# Side-chain changes in a minibinder against a Dasania Lrp/AsnC family regulator

A cysteine at the end of a helix marks the binding site on the target, an Lrp/AsnC family transcriptional regulator from Dasania. Acidic residues precede it along the helix, and a β-strand runs alongside.

Target sequence: MTGTDELDRKIIDLLTTNSRESITQLAAALGVSRATVQERIRRLEKSRVIQSYTININPDYQRNLVSAHAMIAVDPKRNREVCNQLKKIPAIKSLYSVNGDYDVIAMLQEPTTEELDVQLEEIGCMEGVTRTSTLILLSKLL

Starting minibinder sequence: GSPVILRARARDGRELELRIRDFERNGRSFVSVRIYDLDRGGALRYDIIADRRDRPAVLREARAAFRRLARR

Predicted structure:
């Protein structure tokens, strides 16, 4: 990552573990001044090395969604078109180009099994999609 | 067409249903194979949708998955 040094990487590592660490705590841990930490964080944010801060919510607290990983095989001549259409689907939370017998892997979330079933069929029938294989995520282990 | 339905009881007592459906959509021919866990409100455990030309391979894979789920 061009433009970041070892101190920047250490700041990122500490914030990745606990983003509520104070400037004072970070400075103490890293052996530098608070002003140095503040300036480095501002630069990381301005350069978008740090894009955002977010939270992880305990699944027991929130309504459970039905999650799936769909592996999608695509006609090579229509790959760009298919990927552009997949990006428009709100239920798809992540989308990766992959190697192997499939070309794309999508992480889907829907409120119900019925909605997931419909979405999987829509994807499977999409022009340029030659095959889908979907695994339902049962429990989050980590 | 009419789906083909196979049912089995897994070793852990769950009743599983393998459903094979052949269908047409927008001039294309498909095969869909799904496995449901009937004891958990019909929760989907397996899903493949493919061009019907691939039906033999799809069924072979789906039957293997069905046997694996039933052995649990």
């Amino acid at each position: 990552m061009t433009g970041t040094d070892e101190l920047d990487r250490k700041i990122i590592d500490l914030l990745t573990t606990n983003s509520r660490e104070s400037i004072t705590q970070l400075a103490a841990a890293l052996g530098v001044s608070r002003a140095t930490v503040q300036e480095r964080i501002r630069r990381l944010e301005k350069s978008r090395v740090i894009q955002s801060y977010t939270i992880n919510i305990n699944p027991d607290y929130q309504r459970n969604l039905v999650s799936a990983h769909a592996m999608i095989a695509v006609d090579p001549k229509r790959n760009r078109e298919v990927c552009n259409q997949l990006k428009k689907i709100p239920a798809i939370k992540s989308l990766y180009s992959v190697n192997g017998d499939y070309d794309v892997i999508a992480m889907l979330q829907e409120p119900t099994t019925e909605e997931l079933d419909v979405q999987l069929e829509e994807i499977g029938c999409m022009e340029g999609v030659t095959r889908t294989s979907t695994l339902i995520l049962l429990s989050k282990l980590l | 067409g009419s789906p083909v339905i196979l049912r089995a009881r897994a070793r852990d007592g769950r009743e599983l249903e393998l459903r094979i459906r052949d269908f047409e959509r927008n001039g294309r021919s498909f095969v869909s194979v799904r496995i449901y866990d009937l004891d958990r409100g019909g929760a989907l455990r397996y899903d493949i949708i493919a061009d019907r030309r691939d039906r033999p391979a799809v069924l072979r894979e789906a039957r293997a998955a069905f046997r694996r789920l039933a052995r649990r």

All structures and outcomes described here reflect how a predictive model sees the interface, and none comes from a laboratory measurement. Each mutant is made from the best design so far, the incumbent, and compared with it. The binder has 72 residues, so every residue numbered above 100 is the target's; all others named here are the binder's.

## 1. p.Arg21Glu and p.Arg28Glu

In the starting design, Arg21 forms a salt bridge with target Glu121, and Arg28 hydrogen-bonds to the backbone of Met126 and Val129. With both changed to glutamate, the mutant scores far below the incumbent and is discarded. No reliable binding arrangement emerges. Glutamate would probably repel Glu121 and cannot donate hydrogen bonds to backbone carbonyls, so either change could be responsible.

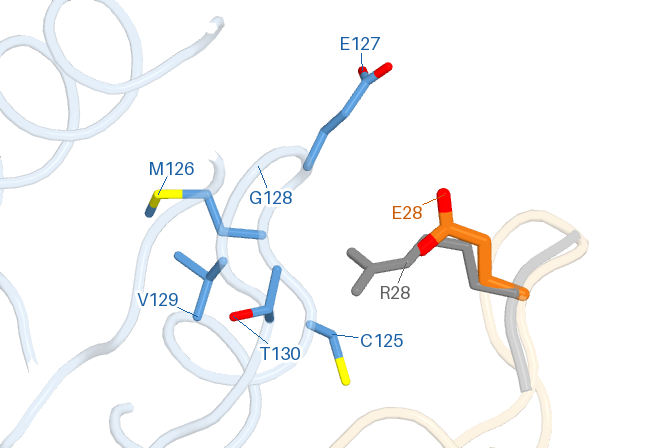
The p.Arg28Glu change beside target residues Cys125 to Thr130, with the old side chain gray, the new one orange and the target's residues blue. Each close-up shows one of several predicted models, with close polar atoms joined by dashes; only those that persist from model to model count as bonds in the text.

## 2. p.Arg25Tyr and p.Arg45Lys

Arg25 pairs with target Glu122 and rests against Cys125, while Arg45 lies against Leu138. Replacing them with tyrosine and lysine is predicted to be severely damaging. The binder's placement becomes uncertain. Loss of charge beside the acidic helix is one plausible cause, and lysine's shorter reach is another.

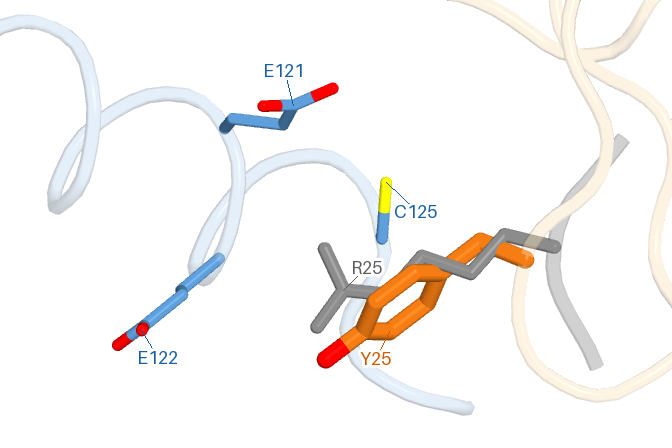
The p.Arg25Tyr change near target Glu121, Glu122 and Cys125.

## 3. p.Ile49Gln

Ile49, in the binder's fourth strand, contacts target Glu121 and Gly124 and shares a backbone hydrogen bond with Thr132. With glutamine here, predicted affinity rises, and the mutant becomes the incumbent. Gln49 keeps the Gly124 contact and the backbone bond but no longer leans on Glu121. An amide may suit these polar surroundings better than a hydrocarbon, although no new contact explains the gain.

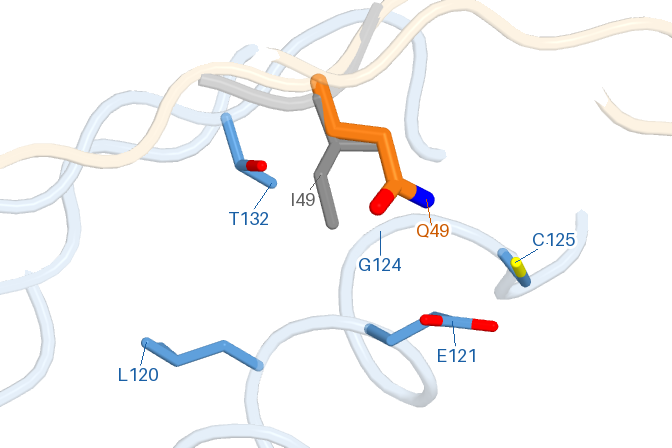
The p.Ile49Gln change among target Glu121, Gly124 and Thr132.

## 4. p.Glu61Phe

Glu61 reaches from the binder's helix to form a salt bridge with target Arg131. Phenylalanine in its place is predicted to be strongly deleterious. The model finds no convincing complex, possibly because the change both removes a charge pair and puts a bulky ring in a polar position.

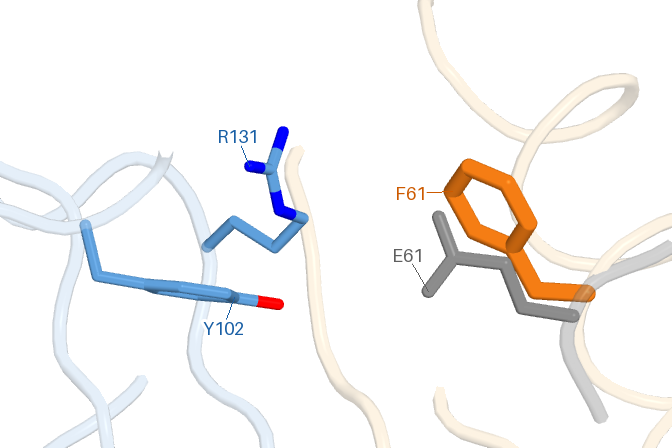
The p.Glu61Phe change beside target Tyr102 and Arg131.

## 5. p.Glu61Ala

The same partner of Arg131 is now shortened to alanine. The modelled interaction gets weaker, so Glu61 stays. Ala61 makes no lasting target contact; elsewhere, Arg25 gains a salt bridge with Glu122 and Arg28 loses its bond to the Cys125 backbone. Both replacements suggest that the Arg131 pairing matters, with phenylalanine's bulk perhaps adding a further penalty.

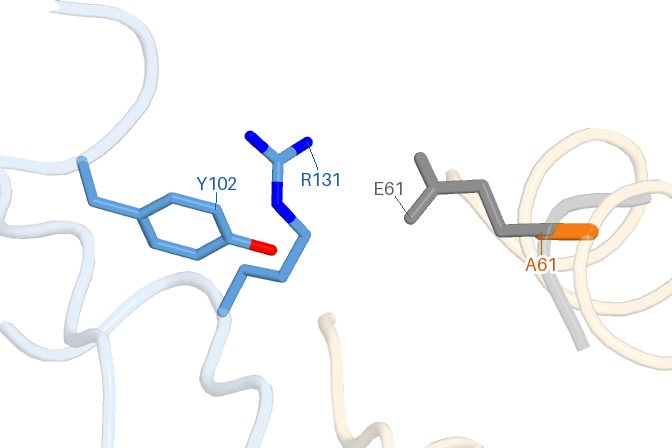
The p.Glu61Ala change beside target Tyr102 and Arg131.

## 6. p.Phe23Lys and p.Asp51Ser

Phe23 lies over target Glu121 and Cys125, whereas Asp51 only grazes Thr130. When they become lysine and serine, predicted affinity falls sharply. The binder has no dependable position on the target. Losing the aromatic cover over the cysteine is a reasonable explanation, but the effects of the two changes cannot be separated.

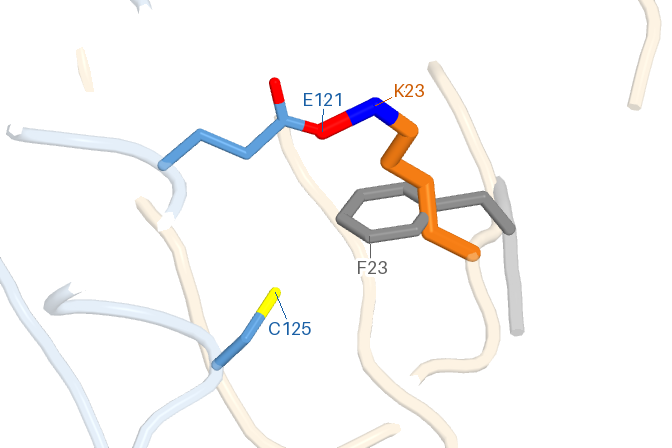
The p.Phe23Lys change next to target Glu121 and Cys125.

## 7. p.Tyr36Phe

Tyr36, in the third strand, hydrogen-bonds to target Asp117. Removing its hydroxyl is predicted to be neutral, and the incumbent is retained. Phe36 has no persistent target contact, while Arg34 gains a salt bridge with Glu121. The hydrogen bond appears either dispensable or offset by this new pairing.

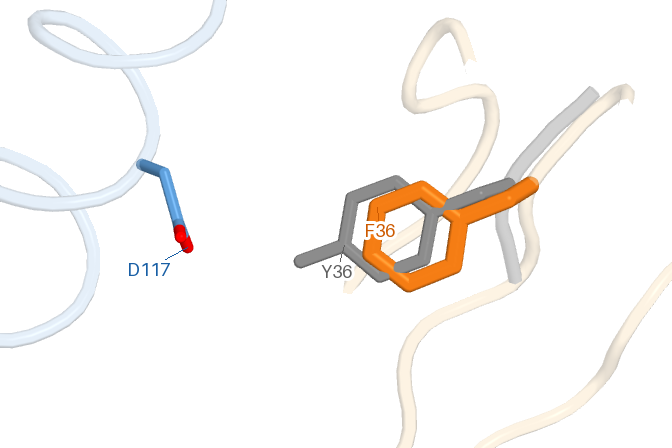
The p.Tyr36Phe change near target Asp117.

## 8. p.Phe30Gln and p.Ile48Val

Phe30 sits against target Cys125, and Ile48 lightly brushes Arg131, Thr132 and Ser133. The mutant carrying glutamine and valine scores far below the incumbent. Its binding geometry is too uncertain to interpret. Both changes remove nonpolar surface, one facing the target's helix and one its strand, and either loss might matter.

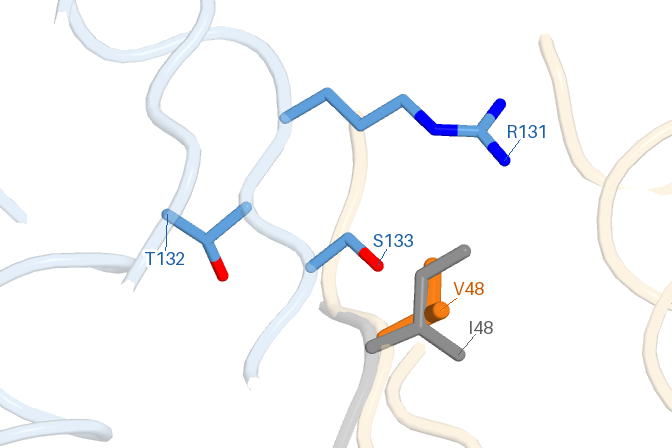
The p.Ile48Val change along target Arg131, Thr132 and Ser133.

## 9. p.Arg34Tyr and p.Leu44Met

Arg34 engages target Asp117 through a salt bridge, packing and a hydrogen bond to its backbone; Leu44 contacts Ile136. Tyrosine and methionine together are predicted to be tolerated, but bring no clear gain and are not kept. Met44 preserves the Ile136 contact, Tyr34 has no steady partner, and Tyr36 loses its bond to Asp117. These Asp117 contacts therefore seem to contribute little in this design.

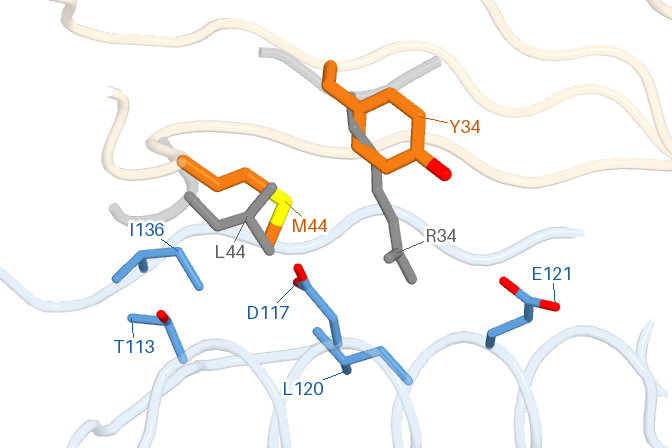
The p.Arg34Tyr and p.Leu44Met changes with target Asp117, Glu121 and Ile136.

## 10. p.Ala50Gly and p.Ala57Glu

Both alanines lie near target Arg131: Ala50 presses against it from the fourth strand, and Ala57 just reaches it from the helix. The pair of changes is predicted to be beneficial, and both are carried forward.

Gly50 only skims Thr130 and Arg131, and Glu57 makes marginal contact with Arg131. Elsewhere, Arg45 gains a backbone hydrogen bond with Ile136, Ile48 settles against Arg131, and Glu61 hydrogen-bonds to Tyr102, while Tyr36 loses its bond to Asp117. Removing a methyl group may let the strands sit closer, or the added negative charge may complement Arg131; neither change is tested alone.

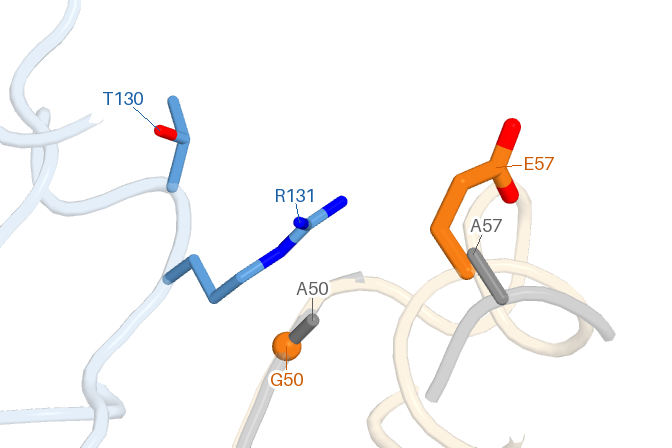
The p.Ala50Gly and p.Ala57Glu changes near target Thr130 and Arg131.

## 11. p.Asp47Arg

Asp47 touches target Leu120 and pairs through its backbone with Thr134. On reversal of its charge, the modelled interaction gets stronger, giving a new incumbent. Arg47 retains these contacts, lies along Glu121 and forms salt bridges with Asp117 and Glu121. The likely reason for the gain is that a long cationic side chain replaces a carboxylate facing an acidic patch.

Nearby, Arg34 gains a salt bridge with Glu121 and Gln49 bonds to the Gly124 backbone. Arg28 and Arg34 give up their bonds to the backbones of Val129 and Asp117, respectively.

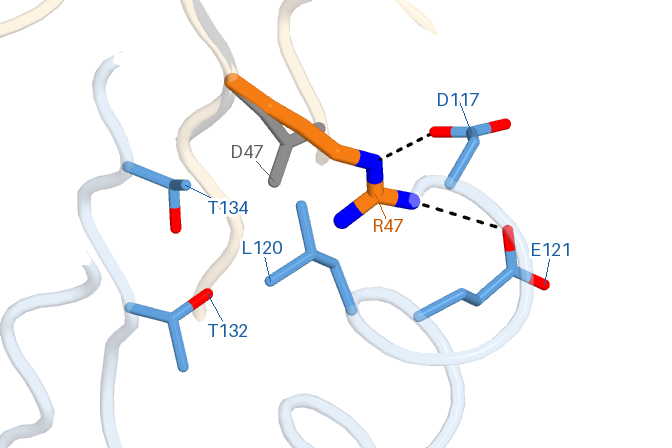
The p.Asp47Arg change among target Asp117, Leu120, Glu121 and Thr134.

## 12. p.Leu44Ile and p.Arg47Ala

Leu44 rests on target Ile136, while Arg47 bridges Asp117 and Glu121, touches Leu120 and pairs with the Thr134 backbone. Predicted affinity falls with isoleucine and alanine in their places. Ile44 contacts both Thr113 and Ile136, but Ala47 keeps only the backbone bond. Arg34 loses its Glu121 salt bridge and Tyr46 its Thr134 contact, although Arg28 regains its bond to Val129. The missing charge at position 47 is the likelier cause, given the preceding mutant.

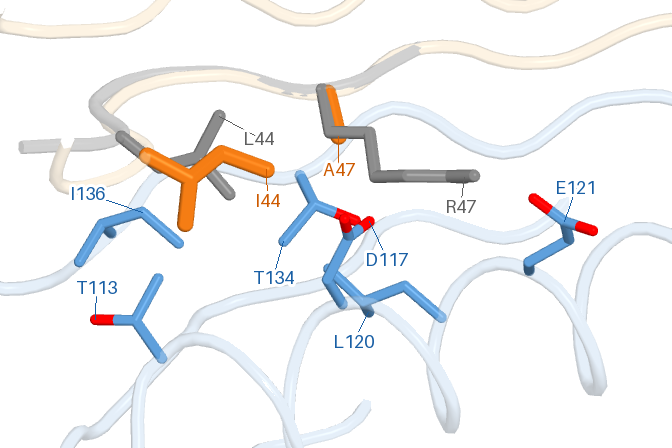
The p.Leu44Ile and p.Arg47Ala changes with target Thr113, Asp117, Glu121 and Ile136.

## 13. p.Leu44Ile and p.Arg72Pro

The same change beside target Ile136 is now combined with proline at the binder's C-terminus, where Arg72 has no stable target contact. This mutant scores level with the incumbent and is not adopted. Ile44 again contacts Thr113 and Ile136, Pro72 remains unengaged, and Gln49 gains a bond to the Glu121 backbone. Isoleucine thus seems acceptable, which further implicates p.Arg47Ala in the previous decline.

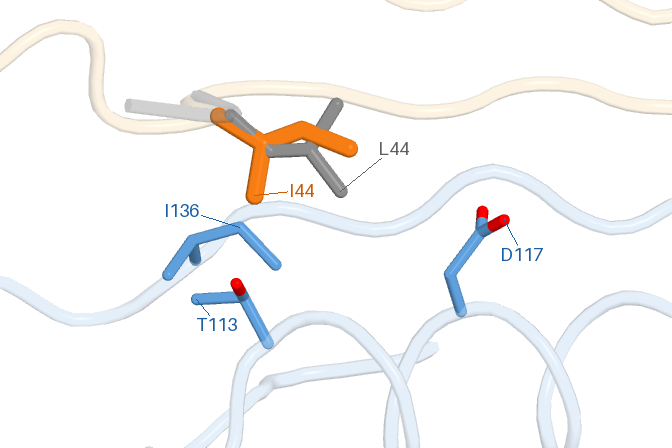
The p.Leu44Ile change near target Thr113, Asp117 and Ile136.

## 14. p.Phe23Asn and p.Glu57Trp

Phe23 covers target Glu121 and Cys125, and Glu57 sits at the fringe of Arg131. Exchanging them for asparagine and tryptophan is predicted to be deleterious. Asn23 leaves Cys125 and scarcely reaches Glu121, while Trp57 lies against Tyr102 and Arg131.

The Arg21–Glu121 salt bridge, Ile48–Arg131 packing and Glu61–Tyr102 hydrogen bond disappear. New contacts from Arg28 to Val129, Leu44 to Asp117 and Asp54 to Arg131 apparently do not compensate. Loss of the Phe23 ring would fit both this result and mutant 6, though tryptophan may also disturb its neighbours.

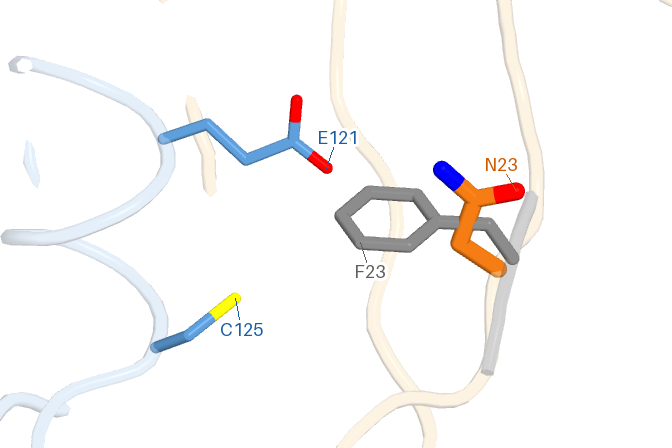
The p.Phe23Asn change next to target Glu121 and Cys125.

## 15. p.Tyr46Gly

Tyr46 hydrogen-bonds to target Ser133 and lies across Thr134 and Leu135. Deleting its side chain leaves predicted affinity essentially unchanged, and the incumbent stands. Gly46 only brushes Thr134 to Ile136. Leu44 gains contact with Asp117 and Asp54 pairs with Arg131, while Ile48 loses its packing against Arg131. The ring may add little to strands already joined through their backbones, or the new contacts may offset its loss.

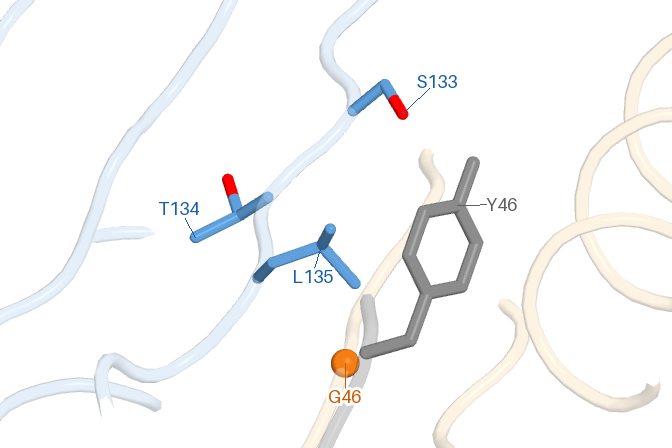
The p.Tyr46Gly change along target Ser133, Thr134 and Leu135.

## 16. p.Phe30Tyr

Phe30 presents its ring to target Cys125. Adding a hydroxyl is predicted to be neutral, so phenylalanine is kept. Tyr30 maintains the packing and hydrogen-bonds to the Cys125 backbone, but Arg28 loses its own bond there. One donor seems simply to replace another.

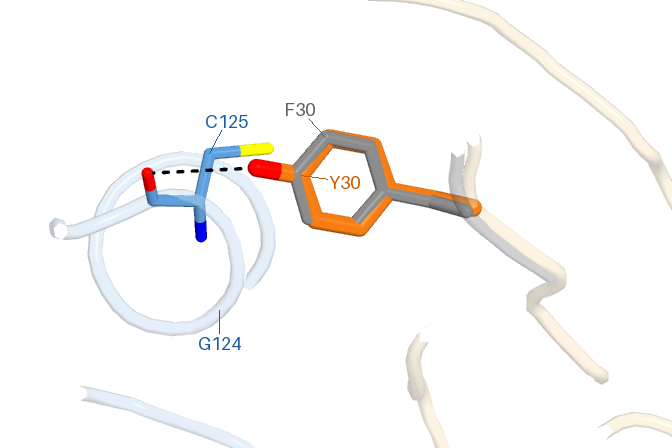
The p.Phe30Tyr change beside target Gly124 and Cys125.

## The resulting design

The best design is mutant 11, which carries p.Asp47Arg, p.Ile49Gln, p.Ala50Gly and p.Ala57Glu. It scores far above the starting design, and its interface is predicted with confidence.

Final sequence: GSPVILRARARDGRELELRIRDFERNGRSFVSVRIYDLDRGGALRYRIQGDRRDRPEVLREARAAFRRLARR

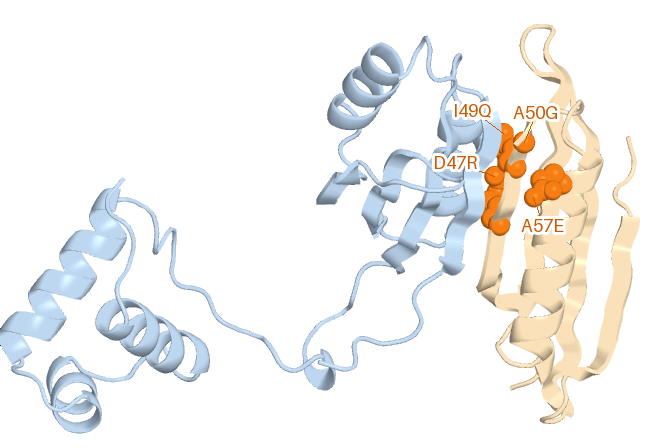
The whole final complex, with the target pale blue, the binder pale orange and the side chains that differ from the start as orange spheres.

## What the target asks of a binder

The predictions favor a binder strand that pairs with the target's, joining the backbones at positions 45, 47 and 49 to Ile136, Thr134 and Thr132. Single changes support arginine at 47 facing Asp117 and Glu121, glutamine at 49 beside Gly124, and glutamate at 61 opposite Arg131. Gly50 and Glu57 are supported only as a pair. Aromatic rings at 23 and 30 around Cys125, and arginines at 21, 25 and 28 along the acidic helix and following loop, also appear favored, although that evidence comes mainly from double mutants.

Position 44 accommodates the medium-sized hydrophobic residues tried, and positions 34, 36 and 46 tolerate changes that remove contacts. The predictions argue against placing carboxylates opposite the acidic helix, replacing the rings around Cys125 with polar non-aromatic side chains, or depriving Arg131 of its partner at position 61.